A tyrosine sits on one of the target's strands, just past a run of isoleucine, leucine and valine, in a site that also takes in a lysine-bearing helix. The target is a DUF2007 domain-containing protein from Flavobacteriales, possibly a single domain of it, and the binder is a 119-residue nanobody. All structures and binding outcomes here are computational predictions, not measurements.

Target: MNQDYILVYEGSLVYSNRIANELISKKINPIVKNTSESARLAGFGIVNEQIIRIFVHLDELVLSKKIIKNLEI

Starting nanobody: QVKLQESGGGLVQPGGSLRLSCASSVPIIIFSNLGWYRQAPGKQRELVAGIGLLDNIRYADSVKGRFTISRDDAKNTVFLQMNSLTTEDTAVYYCNARRDYERSVENYWGQGTQVTVSS

Modelled complex:
């Protein structure tokens, strides 16, 4: 359906927030999705694991990847 | 249409080297994952080397230190440098590229190139 948007990051909530904020500060409007994955119990009580995926428009792909790389995460 | 074409396979003696190339008909920057897989007769296809998001690189344990994956975005090509080859590296080697859209995934495969390590 929305095949103009391409995955540029998949990972933790913390890093995804940094990436999304930096992209937005550069006037790039990413699509941010939380995958429906959770780990309910993992030895330290209840652990919720979130995998966040960030997509950008094809027109912003090259710039977006450069911005993300410069964050060195 | 995305097309991937491998080249560089062949017959080589143990201890020798080969360099595989995978040419893409489209810019390779659009892919979230690029990689090389191999399949020996009677075995399942296995990951050899991959480049993922943020250009992180992974290798199968059996090839670490001997094989090097790299990419050239200007040439739309992915490479696999294979050194110190053994007979256990004999397989058909396939190039793979993955592109993730918001609601779908596309995987593209080349036709493969034969690597045979034999004295």

Numbering runs sequentially along each chain, with no antibody scheme. In the starting model, the binder's CDR1 lies against the target helix at L61, V62 and K65. CDR2 covers the target's L7, V8 and that tyrosine, Y9, and reaches K69 and I73. CDR3 follows the target strand around I6 and extends to I31, K33 and F55. Swaps always name binder residues. Each step is made on the working design, the best so far, and compared with it.

The first step combines S32T in CDR1 with D55Y and N56R in CDR2, and it scores above the start. T32 lightly brushes the target's I6, L7 and K65, where serine grazed only L7. Y55 trades a salt bridge with target K69 for packing against that lysine, while R56, like the asparagine before it, has no steady partner. Credit cannot be divided among the swaps, and all three enter the working design.

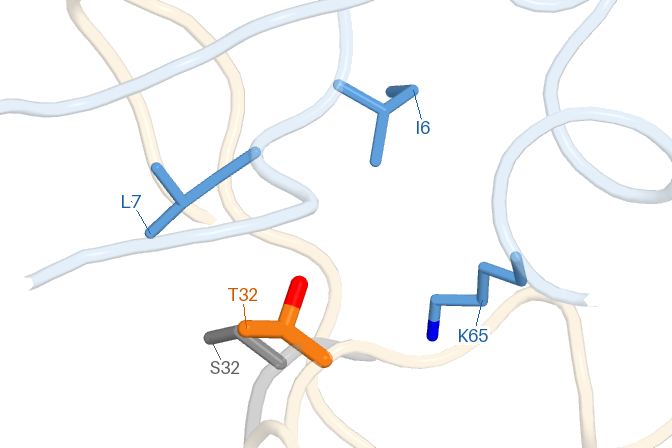
S32T beside target I6, L7 and K65, with the old side chain gray, the new one orange and target residues blue. Only one of the repeated predictions is pictured each time, with dashes for its possible hydrogen bonds; a bond that most other predictions lack is treated as absent in the text.

F31Y, L53S and Y101I together score far below the working design. The variant cannot be placed reliably on the target, so there are no new contacts to read. Before the swaps, F31 hydrogen-bonded through its backbone to target K65, L53 lay across target L7 through E10, and Y101 rested on target Q3 and I6. All three loops change at once, leaving the cause open.

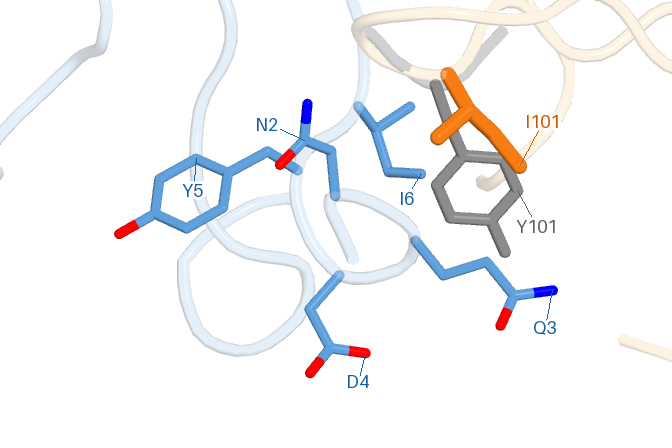
Y101I with target residues N2 through I6.

Y101V alone scores about level with the working design. The smaller CDR3 side chain keeps contact with target Q3 and lets go of I6, while the binder's R56 finds a hydrogen bond to the backbone of target I73. The aromatic ring appears dispensable, but with nothing gained, Y101 stays.

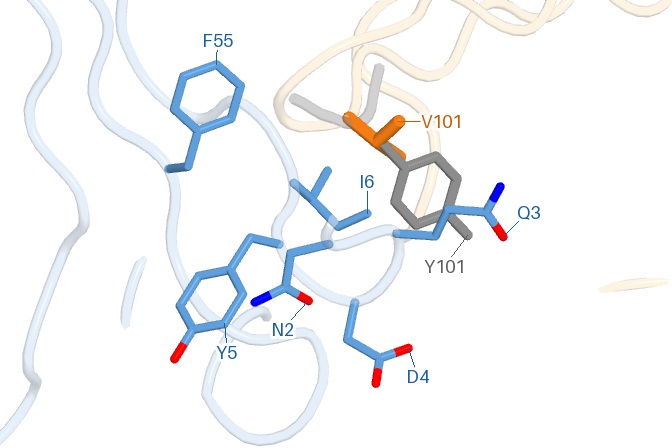
Y101V with target N2 through I6 and F55.

The set I29L, T32V and L53H is strongly disfavored by the calculation. L29 still lies against target V62 and K65 but loses the backbone hydrogen bond to K65, and V32 touches the target only lightly, as threonine did. H53 keeps target Y9 and E10 and hydrogen-bonds to the E10 backbone, yet gives up L7 and V8. Losing that nonpolar contact is a plausible cost, though no swap is isolated.

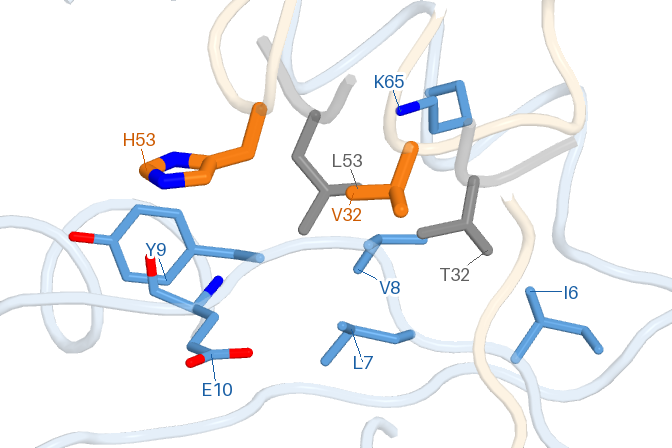
L53H and T32V with target I6 through E10 and K65.

T32E by itself is computed to be highly unfavorable. Threonine skimmed the target's I6, L7 and K65; glutamate skims L7 and K65 and forms no salt bridge with the lysine. So small a change in contacts does not explain the drop. One possibility is that the carboxylate is partly shielded from water with nothing to pair with.

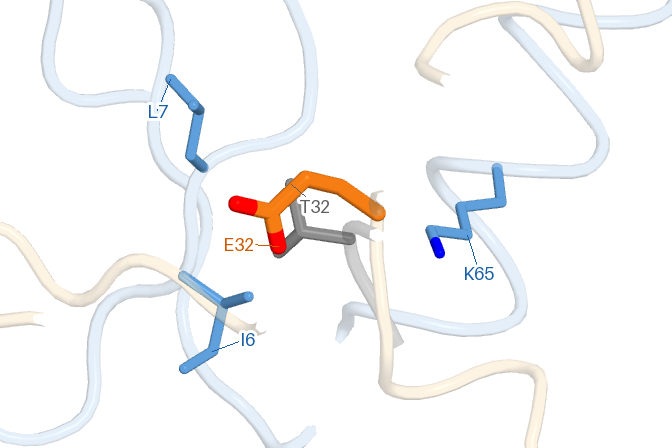
T32E beside target I6, L7 and K65.

E102R, in CDR3, scores below the working design. The glutamate lay against target I31, K33 and F55, with a salt bridge to K33 and a hydrogen bond to N2. Arginine retains much of the packing and adds a backbone hydrogen bond with target Y5, but puts a positive charge beside K33. Turning attraction into repulsion is the likely penalty, and E102 remains.

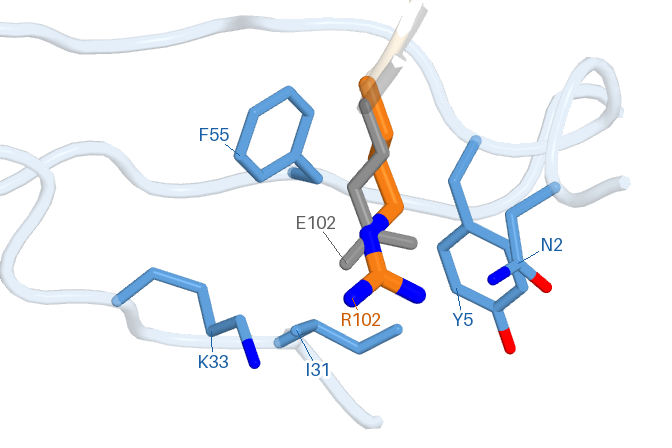
E102R among target N2, Y5, I31, K33 and F55.

The CDR1 pair I29V and F31M is favored by the calculation. The shorter V29 keeps its contact with target V62 and its backbone hydrogen bond to K65, though it stops packing against that lysine. M31 makes the same backbone bond to K65 as phenylalanine did. Elsewhere, the binder's R56 bonds to the backbone of target I73, and its framework R71 comes near the like-charged K65. These shifts offer no clear reason for the gain. Both swaps join the working design.

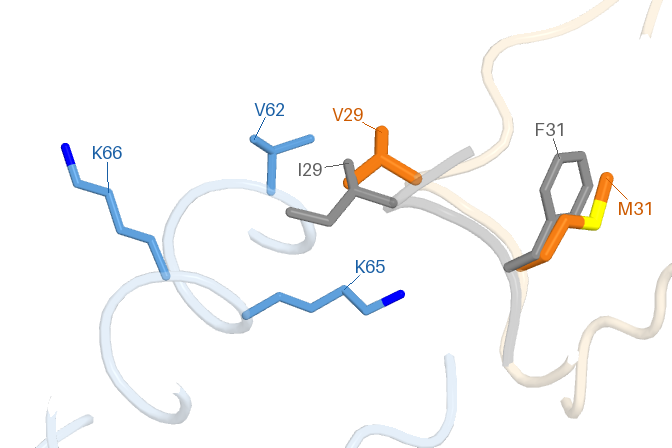
I29V and F31M near target V62, K65 and K66.

With L53N and D100M, the design scores far lower. No dependable model of the complex emerges. Leucine had covered target L7 through E10, and D100 lay against target L7, sharing a backbone hydrogen bond with it. A short, polar asparagine would be a poor cover for that stretch, but either swap could be responsible.

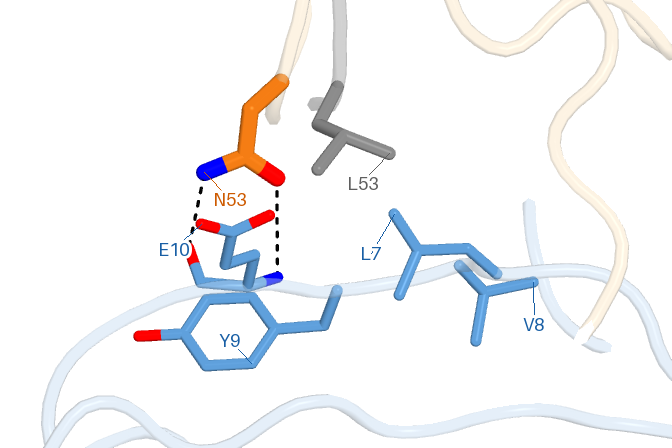
L53N with target L7, V8, Y9 and E10.

L54W, in CDR2, is strongly disfavored by the calculation. Tryptophan keeps leucine's contact with target Y9 and adds I68. However, the neighboring binder residues lose their hold, Y55 on target K69 and R56 on the I73 backbone. The large ring may fit only by disturbing the loop around it.

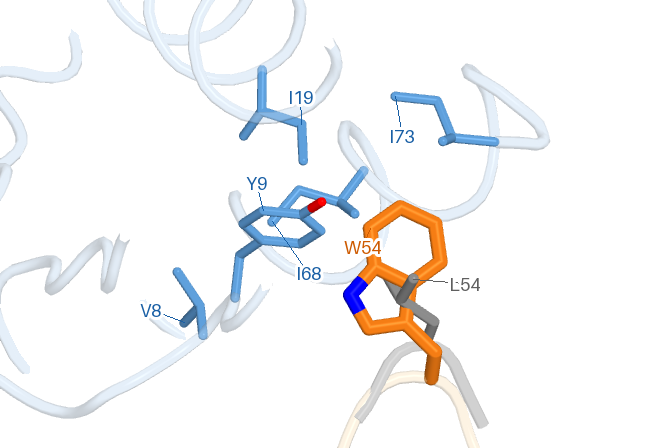
L54W among target V8, Y9, I19, I68 and I73.

Pairing L54W with D100I also scores far below the working design. Here W54 spreads over target Y9, I19, I68 and I73, and I100 preserves both the packing and the backbone bond that aspartate had with target L7. The binder's R56 again loses target I73, and its R99 leaves target I6. Tryptophan alone is enough for a large drop, so this step says little about D100I.

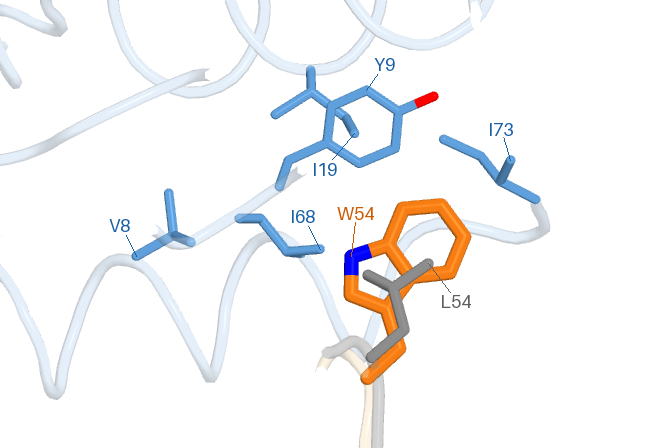
L54W, from the variant with D100I, among target V8, Y9, I19, I68 and I73.

Together, I30F and L54R are computed to be very unfavorable. F30 rests on target L61 just as isoleucine did. R54 extends from target Y9 to I68 and I73 and hydrogen-bonds to the I73 backbone. Like tryptophan, it is larger than leucine and touches more without benefit, and it also brings charge into a nonpolar patch. That may be the problem, although I30F could contribute.

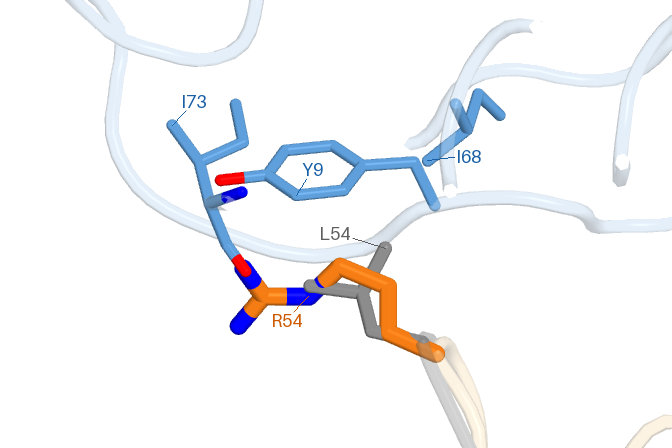
L54R with target Y9, I68 and I73.

A step with Y55K and R103Y scores below the working design. K55 replaces tyrosine's packing against target K69 with a positive charge close to it. In CDR3, Y103 gains a hydrogen bond to target K33 where arginine had no lasting contact, and the binder's R56 moves its backbone partner from target I73 to E10. Repulsion between the lysines is a reasonable suspect, but the pair is not separated.

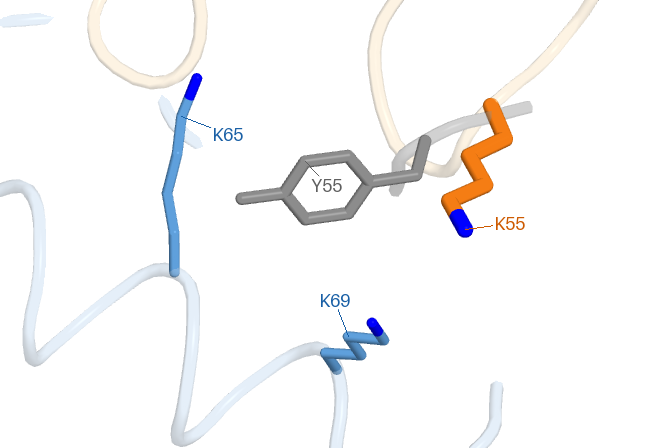
Y55K near target K65 and K69.

L53P on its own is heavily disfavored by the calculation. Where leucine sat firmly on target L7 through E10, proline only grazes L7, V8 and Y9, and the binder's R56 loses its bond to target I73. Proline is shorter and constrains the backbone, so both lost coverage and a reshaped CDR2 may count against it.

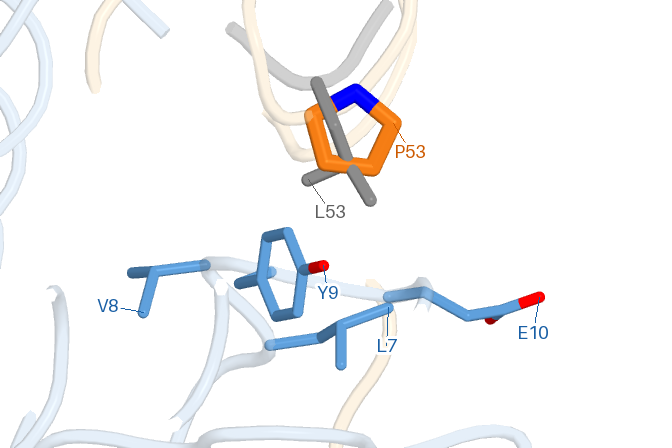
L53P with target L7, V8, Y9 and E10.

R99I, in CDR3, is computed to be favorable. Isoleucine actually makes less contact with target I6 than arginine did. The additions come elsewhere: the binder's V29 reaches target L61, L54 reaches I73, and E102 forms a backbone hydrogen bond with Y5. Removing a long, charged side chain may let the loops settle more closely. I99 becomes part of the working design.

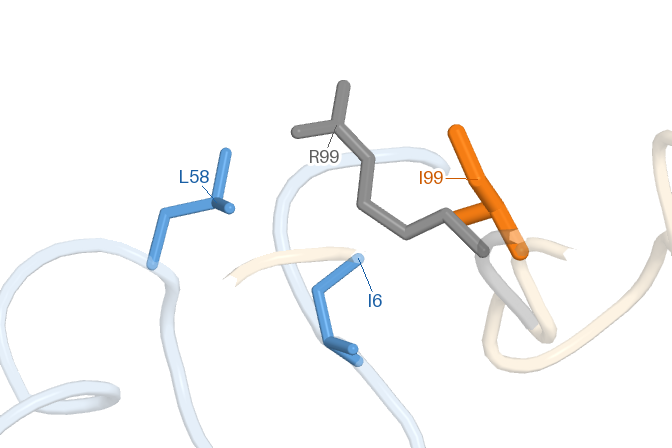
R99I near target I6 and L58.

M31D with R103D scores far below the working design. The calculation finds no convincing way to seat this variant. M31 had a backbone bond to target K65, and R103 sat near the like-charged K33, so acids might seem suitable at both places. Without a trustworthy structure, the reason for the drop stays unknown.

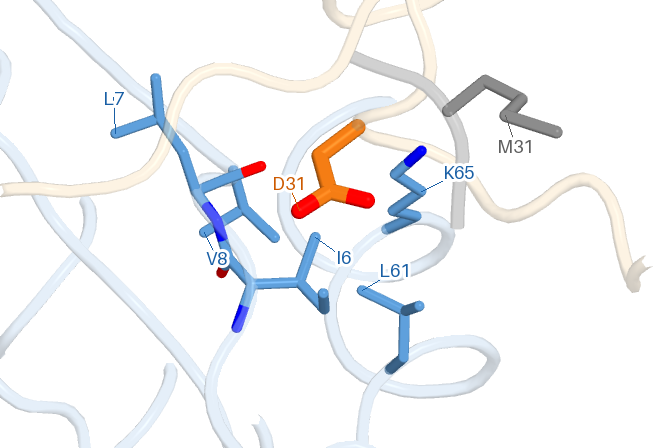
M31D, laid onto the earlier design's pose, with target I6, L7, V8, L61 and K65.

The combination L53Y, I99A and E102V is strongly disfavored by the calculation. Y53 contacts target E10 and bonds to its backbone but abandons L7, V8 and Y9. A99 loses even the light touch on target I6. V102 keeps the backbone bond with target Y5 and still lies against K33 and F55, but forfeits I31 and the salt bridge. The binder's M31 also loses target K65, and L54 and R56 lose I73. The losses at 53 and 102 echo earlier steps, though their shares cannot be assigned.

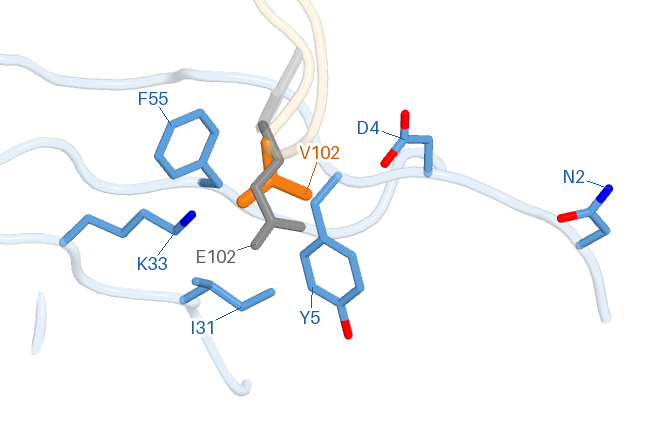
E102V among target N2, D4, Y5, I31, K33 and F55.

Y55D, a return to the starting residue, scores about the same as the working design. Aspartate restores the salt bridge to target K69 in place of tyrosine's packing against K65 and K69. The binder's S104 gains a hydrogen bond to target Q3, while M31 loses K65 and L54 loses I73. Either way of meeting K69 seems to serve, which suggests that D55Y may not have driven the first step's gain. Y55 is retained.

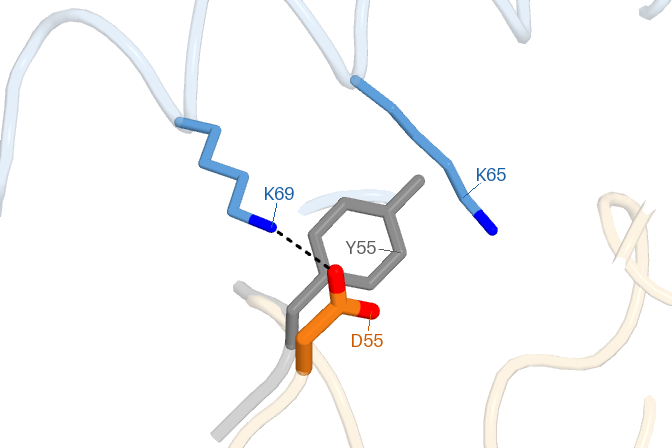
Y55D near target K65 and K69.

The best design overall is the one reached with R99I, carrying I29V, F31M, S32T, D55Y, N56R and R99I. It scores far above the start, and its interface is predicted with confidence.

Final nanobody: QVKLQESGGGLVQPGGSLRLSCASSVPIVIMTNLGWYRQAPGKQRELVAGIGLLYRIRYADSVKGRFTISRDDAKNTVFLQMNSLTTEDTAVYYCNARIDYERSVENYWGQGTQVTVSS

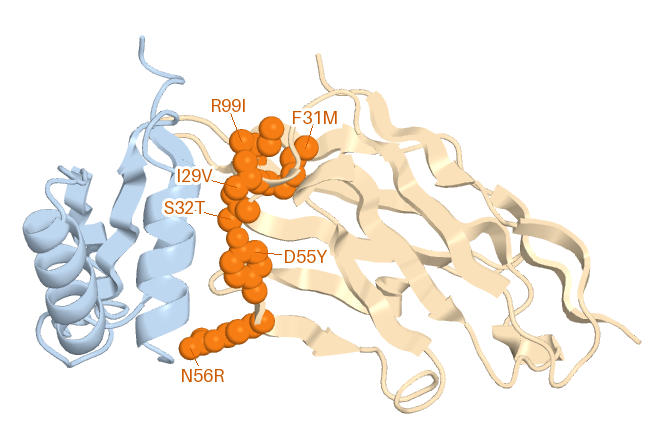
The whole final complex, with the target pale blue, the binder pale orange and side chains that differ from the start as orange spheres.

The predictions favor a binder that covers this target's nonpolar patches with medium-sized aliphatic side chains. Leucine at binder position 53 spans target L7 through E10, and every variant replacing it scores far lower, although only proline is tried alone. Leucine at 54 suits target Y9, I68 and I73, where bulkier residues add contacts in designs that score much worse. Along the helix, binder V29 and I30 meet target L61 and V62, the backbones of 29 and 31 bond to K65, and a small, uncharged threonine is preferred to glutamate at 32.

In CDR3, the favored model pairs the backbones of binder 100 and 102 with target L7 and Y5, keeps a glutamate at 102 facing K33, and has isoleucine rather than arginine at 99. Position 101 accepts tyrosine or valine, and 55 accepts tyrosine or aspartate. The calculations argue against a positive charge at 102, probably also at 55, against proline at 53 and excess bulk at 54, and against adding an acid merely because a target lysine is nearby.